# Shaping a minibinder for a Corynebacterium MarR family protein

The target is a Corynebacterium protein of the MarR family of transcriptional regulators, possibly one domain of it. Its site is a mostly helical surface with an adjoining loop, mixing nonpolar and charged side chains.

Target sequence: MQDVPWLSDEEQRLWRSILNAKRAVDRSIDLQLQDSLDISTADFSVLVVLSEAEDNVVRMRTLCESLEWDRSRMSHQITRMERRGLVTKERCACDNRGIDVTLTEHGRTVIEKAAPNHVKLVRHVLFDVLGENIDYQGISAVLDKIAETANATVTDSVDGQAE

Starting binder, 64 residues: MSLFDRLSDEEIVERVFAKFGGSNQPFLYLAMYLRELADEQGGSEAEYRRALKVLRREWQRRRQ

In silico complex, binder last:
């Protein structure tokens, strides 16, 4: 039987704290968006990408890449948002198979109203609780290294298949 | 006379970036400030949207 590199008590507490914090923050954001504007976090994420795009138009494929969603999930999301008047979808004029997603005036109104409240919530739940002596750069560096390591694990798995 | 009468859209956008010290800000934060500036200066919706297009283009250029 292989030796398991068990986490220490302190390591286990940190791991659980990371998971719990993410879950609680996500839930808080979701409740605020639902209560104030009747949209989900998924709706908000799509609206942000569209708001950043030239002419507020983005190819469906680019949305999938930006949000790291598969095409089925994105297609269902866009259909729901179109029914609610937040976006429209049209076949791309320059590419017979491409789909363009466009922010509507209603969608623009929604994202503009959501943004101030979103910022206030993030400050309240994350930055107000951190106190005065927080090493933002150090925390960011640790989180960036974790992401880099995890991404490298995915890359190694893909490259290992190339026999 | 509002800033939108005195300054080009490019000059207004430069003031928006200068407020936050650089290109690391999310687009929506910059857009919120531009909206606040337009409201404060009595700028029209058309003037805001014209400057917003320039802001978006410059934001995209800087995030490379």
């Amino acid at each position: 039987m292989q030796d398991v590199p068990w986490l220490s008590d302190e390591e286990q507490r940190l791991w659980r704290s990371i998971l719990n914090a993410k879950r609680a923050v996500d839930r808080s954001i979701d409740l605020q968006l639902q209560d104030s504007l009747d949209i989900s976090t998924a709706d908000f994420s799509v609206l942000v990408v569209l708001s950043e795009a030239e002419d507020n138009v983005v190819r469906m494929r680019t949305l999938c890449e930006s949000l790291e969603w598969d095409r089925s999930r994105m297609s269902h999301q866009i259909t729901r948002m179109e029914r609610r008047g937040l976006v429209t979808k049209e076949r791309c004029a320059c590419d017979n198979r491409g789909i363009d997603v466009t922010l509507t005036e209603h969608g623009r109104t929604v994202i503009e109203k959501a943004a101030p409240n979103h910022v206030k919530l993030v400050r309240h739940v994350l930055f107000d609780v951190l106190g005065e002596n927080i090493d933002y750069q150090g925390i960011s560096a640790v989180l960036d290294k974790i992401a880099e390591t995890a991404n490298a694990t995915v890359t190694d798995s893909v490259d290992g298949q190339a026999e | 006379m509002s800033l939108f009468d005195r300054l080009s859209d490019e000059e207004i956008v430069e003031r928006v970036f200068a407020k936050f010290g650089g290109s690391n800000q999310p687009f929506l934060y910059l857009a919120m400030y531009l909206r606040e500036l337009a409201d404060e200066q009595g700028g029209s919706e058309a003037e805001y949207r014209r400057a917003l297009k320039v802001l978006r283009r410059e934001w995209q250029r800087r995030r490379q």

All structures and outcomes here are computed predictions, plausible but unverified by measurement.

Each variant is made from and compared with the parent, the best design so far. Residues belong to the binder unless marked as the target's. Binder positions 27 to 39 lie in helix 2, and 45 to 60 in helix 3.

## p.Phe27Trp, p.Leu28Ile, p.Tyr48Gln, p.Leu52Asp

Q: Phe27 rests against target Ser51 and Glu52, and Leu28 against target Val48, Ile111 and Ala115. Tyr48 and Leu52 graze the target. What do these replacements do?

A: Predicted binding is reduced, and the parent stays. No reliable pose emerges, so contacts cannot identify a cause.

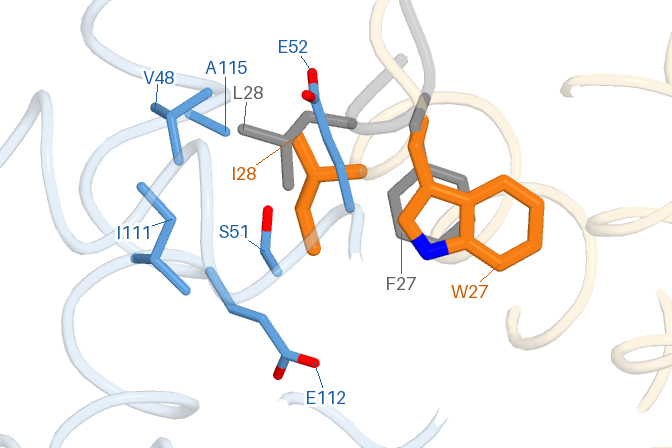
Replacements p.Leu28Ile and p.Phe27Trp near target Val48 and Glu52, with old side chains gray, new ones orange and target residues blue. The close-ups each come from a single predicted structure, whose polar contacts are dashed; the description keeps to bonds found in a majority of the models.

## p.Gln60His

Q: Gln60 hydrogen-bonds to the backbone of target Glu52. How does histidine compare?

A: The calculation favors it, and it is carried forward. His60 makes the same hydrogen bond, leaving the gain unexplained.

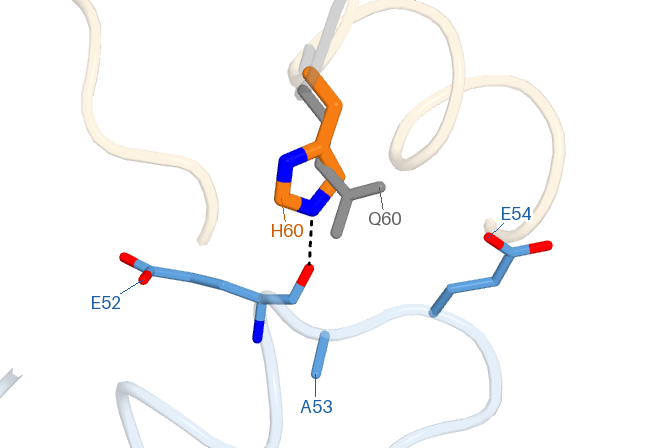
Replacement p.Gln60His near target Glu52, Ala53 and Glu54.

## p.Phe27His, p.Leu28Ile, p.Tyr48Met, p.Arg56Glu

Q: Phe27 and Leu28 supply packing, Tyr48 hydrogen-bonds to target Glu112, and Arg56 to the backbone of target Ser51 and Ala53. What if all four change?

A: Computed binding falls sharply, and the parent is kept. The variant cannot be placed reliably. An acid near target Glu52 may contribute, but no replacement is isolated.

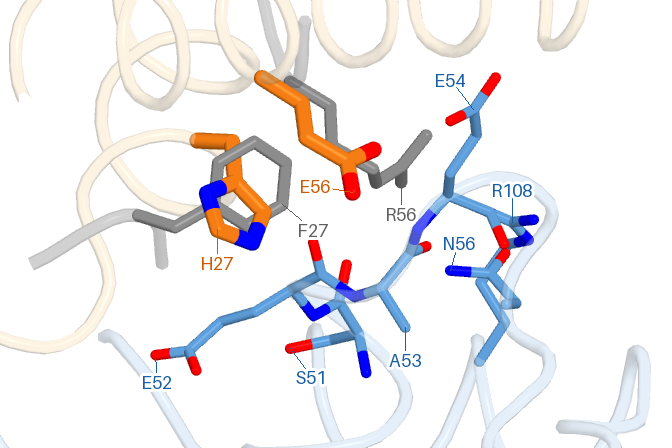
Replacements p.Arg56Glu and p.Phe27His, laid onto the parent's pose, near target Ser51 and Glu52.

## p.Ser23Gly, p.Leu28Tyr, p.Ala31Gln, p.Met32Ala

Q: Leu28 touches target Val48 and Ile111, and Met32 touches target Pro116. Ala31 and loop residue Ser23 have no lasting contact. How does this variant fare?

A: Predicted binding is improved, making it the new parent. Tyr28 spans target Phe44, Val48, Ile111 and Ala115 and hydrogen-bonds to target His118, while Gln31 and Ala32 meet target Glu112. The larger ring plausibly fills the nonpolar patch better, although the credit belongs to the whole set.

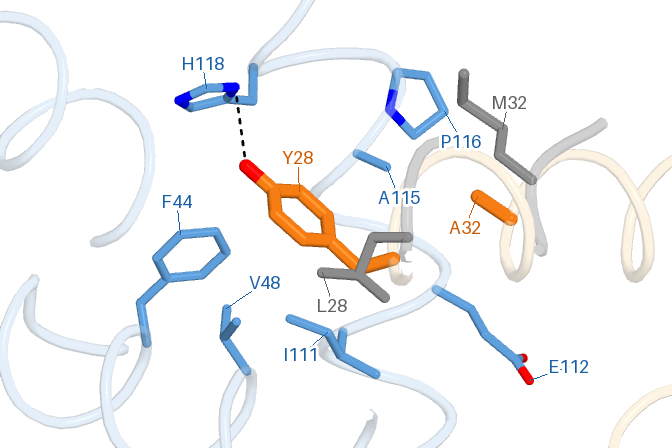
Replacements p.Leu28Tyr and p.Met32Ala near target Phe44, Pro116 and His118.

## p.Arg35His, p.Glu45Ala, p.Arg56Leu

Q: Arg35 lies against target Glu112, Glu45 forms a salt bridge with target Arg108, and Arg56 bonds to target backbone. What follows when these charges go?

A: The variant is disfavored by the calculation and dropped. His35 still touches target Glu112 and Leu56 target Glu52, but the salt bridge and backbone bonds vanish, probably explaining the loss.

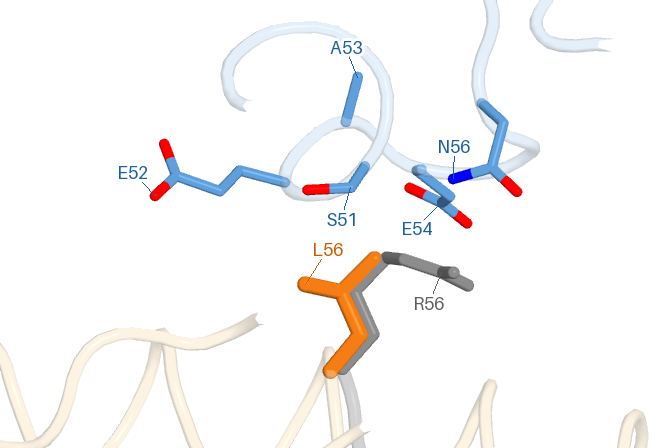
Replacement p.Arg56Leu near target Ser51, Glu52 and Ala53.

## p.Glu45Arg, p.Tyr48Phe, p.His60Asn

Q: Glu45 pairs with target Arg108 but sits near the like-charged target Glu105. Tyr48 and His60 hydrogen-bond to target Glu112 and Glu52, respectively. What is the effect?

A: Computed binding goes down, so the parent remains. Asn60 keeps its bond and Arg35 gains a salt bridge to target Glu112. Losing the Glu45 pairing and the Tyr48 hydroxyl may outweigh that gain.

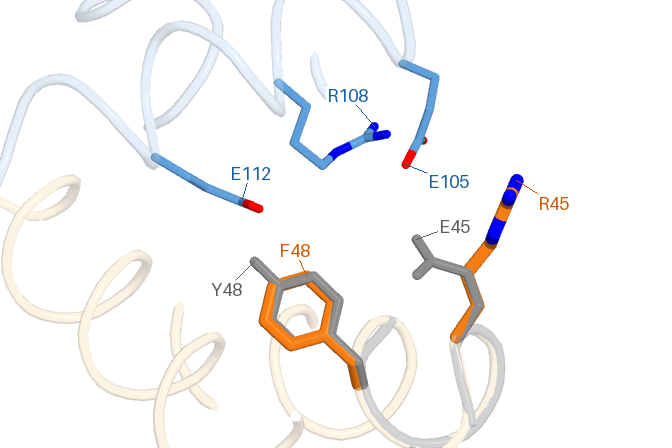
Replacements p.Tyr48Phe and p.Glu45Arg near target Glu105, Arg108 and Glu112.

## p.Tyr28Leu, p.Ala32Trp, p.Arg35Asn

Q: Tyr28 covers the nonpolar patch, while Ala32 and Arg35 touch target Glu112. What does redistributing the bulk do?

A: It is predicted to destabilize the complex greatly and is not kept. Trp32 reaches target Ala115 and Pro116, but Leu28 misses target Val48, and positions 28 and 29 both lose hydrogen bonds to target His118. The new packing apparently cannot compensate.

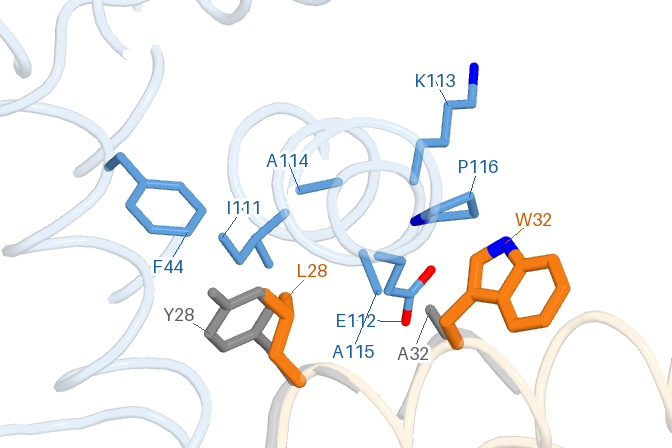
Replacements p.Tyr28Leu and p.Ala32Trp near target Phe44, Ala115 and Pro116.

## p.Tyr28Val, p.Arg49Tyr, p.Trp59His, p.His60Asn

Q: Tyr28 bonds to target His118, Arg49 pairs with target Glu105, and Trp59 and His60 engage target Glu52. How does the combination fare?

A: Predicted binding is much reduced, and the parent stands. Tyr49 hydrogen-bonds to target Glu105 and Arg108, but Val28 loses target Phe44 and His118, and positions 59 and 60 largely disengage. Either loss could matter.

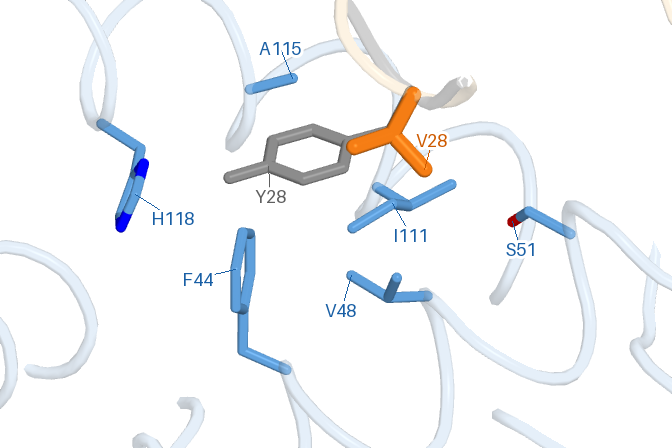
Replacement p.Tyr28Val near target Phe44, Val48 and His118.

## p.Arg56Glu

Q: Arg56 lies along target Glu52 and bonds to the backbone on either side. What does reversing its charge alone do?

A: The calculation strongly disfavors it, leaving the parent in place. Glu56 only brushes target Asn56 and Arg108, and Phe27 loses its packing. The likely reason is that glutamate cannot donate hydrogen bonds to backbone carbonyls and is repelled by this acidic stretch.

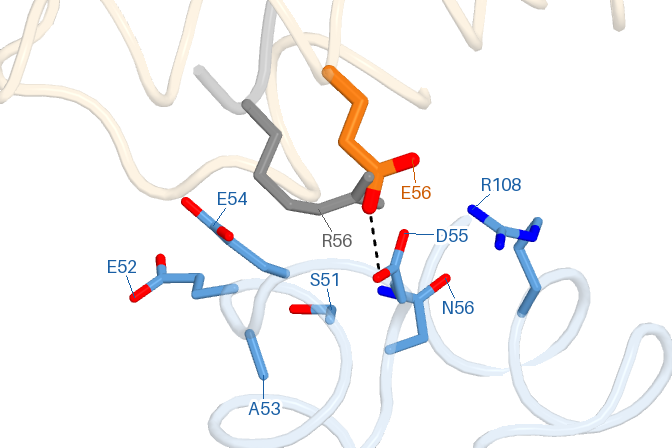
Replacement p.Arg56Glu near target Ser51, Glu52 and Ala53.

## p.Glu36Met

Q: Glu36 has no persistent partner on the target. What happens with methionine?

A: Predicted binding is essentially unchanged, and the parent is retained. Met36 finds no partner either, suggesting that the position lies outside the interface.

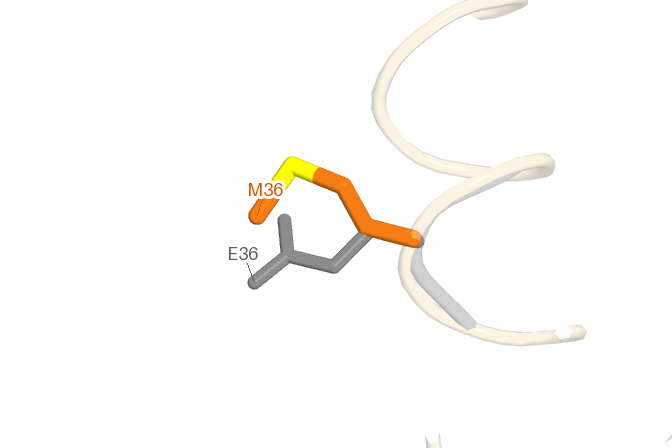
Replacement p.Glu36Met, with no target residue close enough to draw.

## p.Phe27Leu, p.Ala32Ser, p.Arg49Leu, p.Leu52His

Q: Phe27 covers target Ser51 and Glu52, Ala32 meets target Glu112, Arg49 pairs with target Glu105, and Leu52 skims target Arg108. What results?

A: Computed binding drops steeply, and the variant is set aside. Ser32 bonds to the backbone of target Glu112, but Leu27 loses target Ser51, the position 49 salt bridge goes, and neither Tyr28 nor Tyr29 bonds to target His118. These losses may add up.

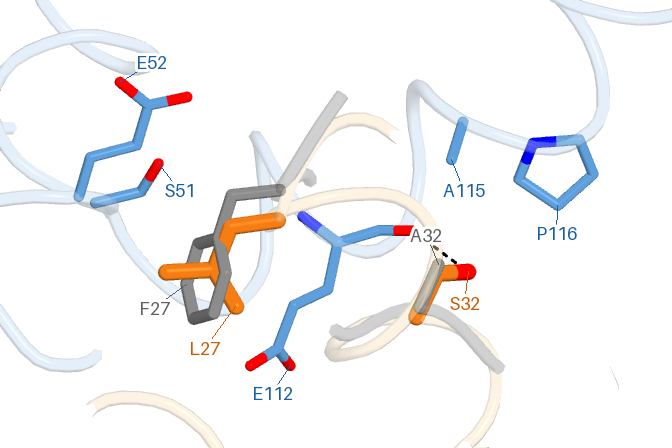
Replacements p.Ala32Ser and p.Phe27Leu near target Ser51, Glu52 and Glu112.

## p.Phe27Gln, p.Arg35Gly, p.Tyr48Phe, p.Arg56Glu

Q: Phe27 and Arg56 engage target Ser51 and Glu52, while Arg35 and Tyr48 contact target Glu112. How does the complex respond?

A: Strong destabilization is predicted, so the parent stays. No dependable pose is found, but p.Arg56Glu is very costly alone and could suffice.

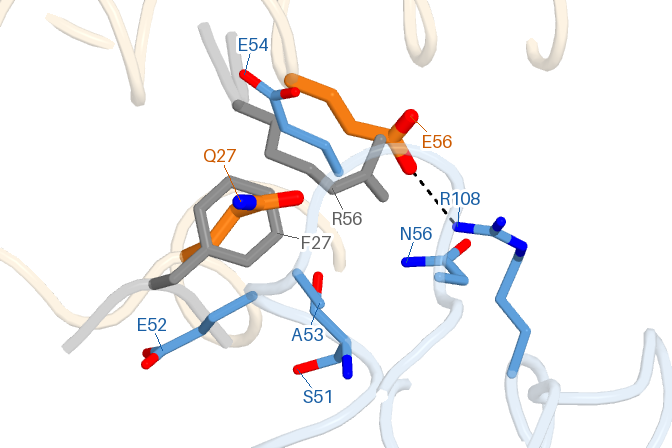
Replacements p.Arg56Glu and p.Phe27Gln near target Ser51, Glu52 and Ala53.

## p.Tyr29Lys

Q: Tyr29 rests on target Ala115, His118 and Val119 and hydrogen-bonds to that histidine. How does lysine compare?

A: Predicted binding is greatly reduced, and tyrosine is kept. Lys29 merely grazes target Ala115 and Val119, and Tyr28 also loses its hydrogen bond. A flexible, charged chain seems a poor substitute for a ring on this largely nonpolar surface.

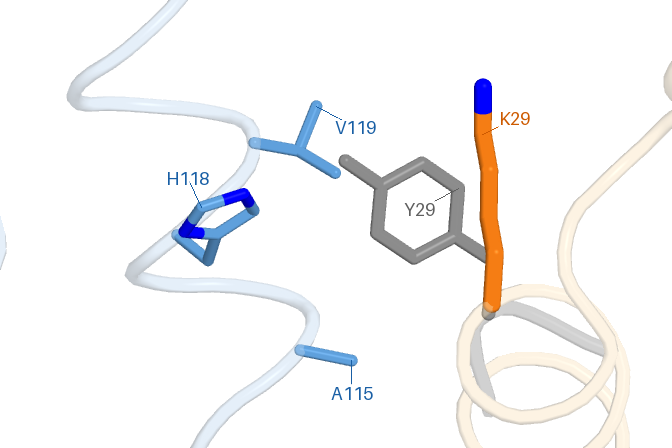
Replacement p.Tyr29Lys near target Ala115, His118 and Val119.

## p.Phe27Trp, p.Tyr28Arg, p.Arg35His

Q: Phe27 meets target Ser51 and Glu52, Tyr28 the nonpolar patch, and Arg35 target Glu112. What do these replacements bring?

A: They are heavily disfavored by the calculation and discarded. The pose is uncertain, though burying arginine's charge in the patch is one possible cost.

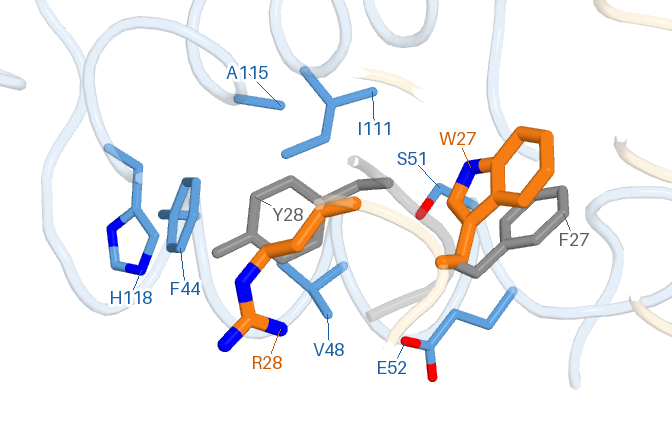
Replacements p.Tyr28Arg and p.Phe27Trp near target Val48, Glu52 and Ile111.

## p.Glu36Gln, p.Asp39Asn, p.Arg49Asp

Q: Arg49 pairs with target Glu105 but lies near the positive target Arg108. Glu36 and Asp39 make no lasting contact. What does altering these charges do?

A: Computed binding goes up, and this variant becomes the parent. Asp49 forms a salt bridge with target Arg108, and Arg35 gains one with target Glu112. Turning repulsion into attraction is a plausible cause, though Gln36 and Asn39, still without partners, may help indirectly.

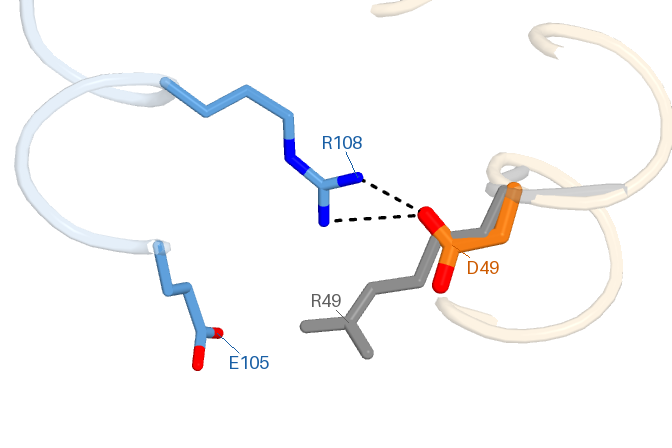
Replacement p.Arg49Asp near target Glu105 and Arg108.

## p.Arg56Ala

Q: Arg56 still bonds to the backbone of target Ser51 and Ala53. What does a small, neutral residue do here?

A: Predicted binding is far lower, and arginine stays. Ala56 has no stable contact, and Phe27 again loses its packing. Since no acid is introduced, arginine's own contacts appear to matter.

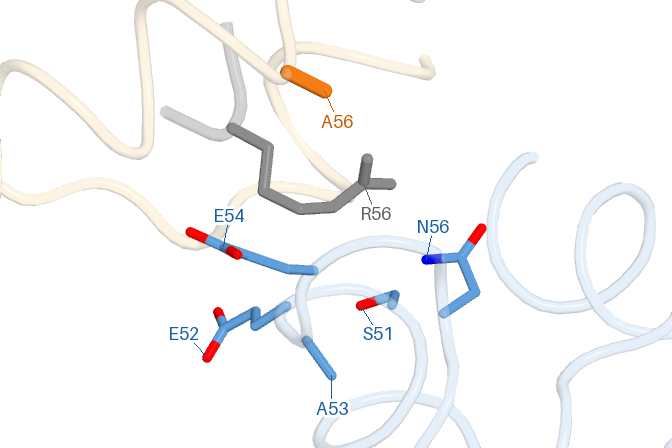
Replacement p.Arg56Ala near target Ser51, Glu52 and Ala53.

## p.Tyr28Glu, p.Arg35Asn, p.Asp49Leu

Q: Tyr28 occupies the nonpolar patch, while Arg35 and Asp49 pair with target Glu112 and Arg108, respectively. How does this variant compare?

A: Computed binding goes down, and the parent holds. Glu28 loses target Phe44 and His118 and approaches the like-charged target Glu52. Asn35 and Leu49 offer packing without salt bridges. Each change may contribute.

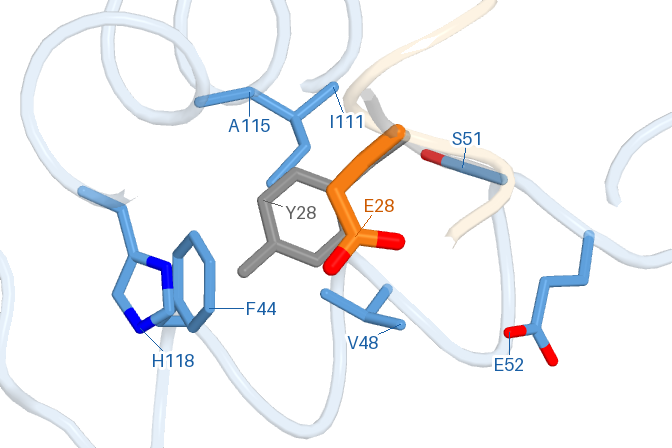
Replacement p.Tyr28Glu near target Phe44, Glu52 and His118.

## p.Phe27Tyr, p.Tyr28Arg, p.Tyr29Phe, p.Leu52Ile

Q: Phe27 touches target Ser51 and Glu52, Tyr28 and Tyr29 bond to target His118, and Leu52 brushes target Arg108. What is the outcome?

A: The set is predicted to destabilize the complex severely and is not adopted. Without a trustworthy pose, the charge at 28 and the missing hydroxyl at 29 are only suspects.

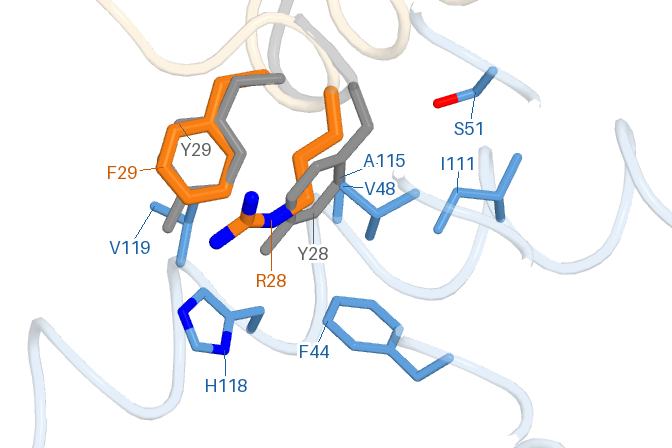
Replacements p.Tyr28Arg and p.Tyr29Phe near target Phe44, His118 and Val119.

## p.Tyr28Leu, p.Tyr29Met, p.Arg35Lys

Q: Tyr28 and Tyr29 share target Ala115 and His118, and Arg35 pairs with target Glu112. What happens with two nonpolar chains and a different positive one?

A: The calculation strongly disfavors them, and the parent remains. Leu28 and Met29 keep some packing but lose the hydrogen bonds, and Lys35 scarcely reaches target Glu112. Hydrophobicity and charge alone seem insufficient.

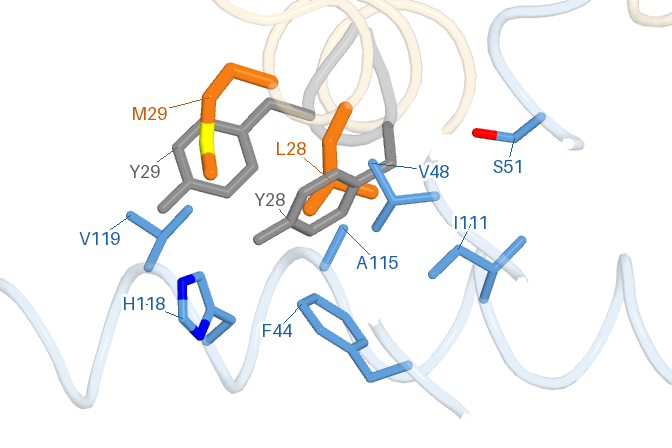
Replacements p.Tyr28Leu and p.Tyr29Met near target Ala115, His118 and Val119.

## What this target wants from a binder

Best design overall: MSLFDRLSDEEIVERVFAKFGGGNQPFYYLQAYLRQLANEQGGSEAEYDRALKVLRREWHRRRQ

It carries p.Ser23Gly, p.Leu28Tyr, p.Ala31Gln, p.Met32Ala, p.Glu36Gln, p.Asp39Asn, p.Arg49Asp and p.Gln60His. Predicted binding is greatly improved over the start, and the interface is modelled with confidence.

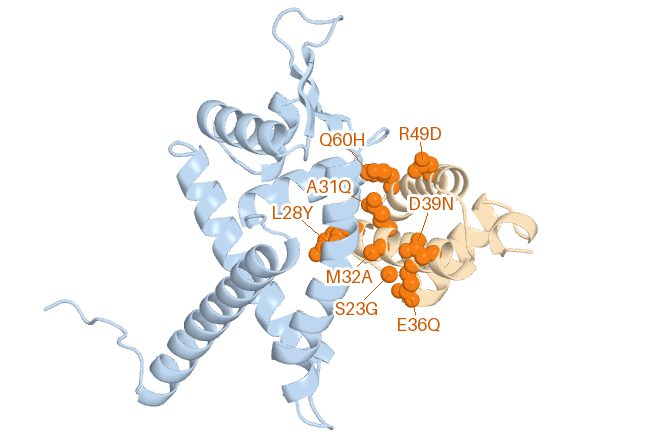
The final complex, with the target pale blue, the binder pale orange and side chains that differ from the start as orange spheres.

On helix 2, the predictions favor an aromatic cluster: Phe27 against target Ser51 and Glu52, Tyr28 on target Phe44, Val48, Ile111 and Ala115, and Tyr29 reaching target Val119, with both tyrosines bonding to target His118. On helix 3, they favor Arg56 and His60 bonding to the backbone at and around target Glu52, with Trp59 packing alongside. Single replacements support Tyr29, Arg56 and His60, whereas the other preferences rest on grouped changes.

Around this core, the favored design uses complementary polar groups. Glu45 and Asp49 face target Arg108, while Gln31, Arg35, Tyr48 and a small Ala32 surround target Glu112. Position 36 appears tolerant. The predictions argue against charged or smaller residues in place of Tyr28 and Tyr29, against shortening Arg56 or reversing its charge, and against trading these hydrogen bonds and salt bridges for packing alone.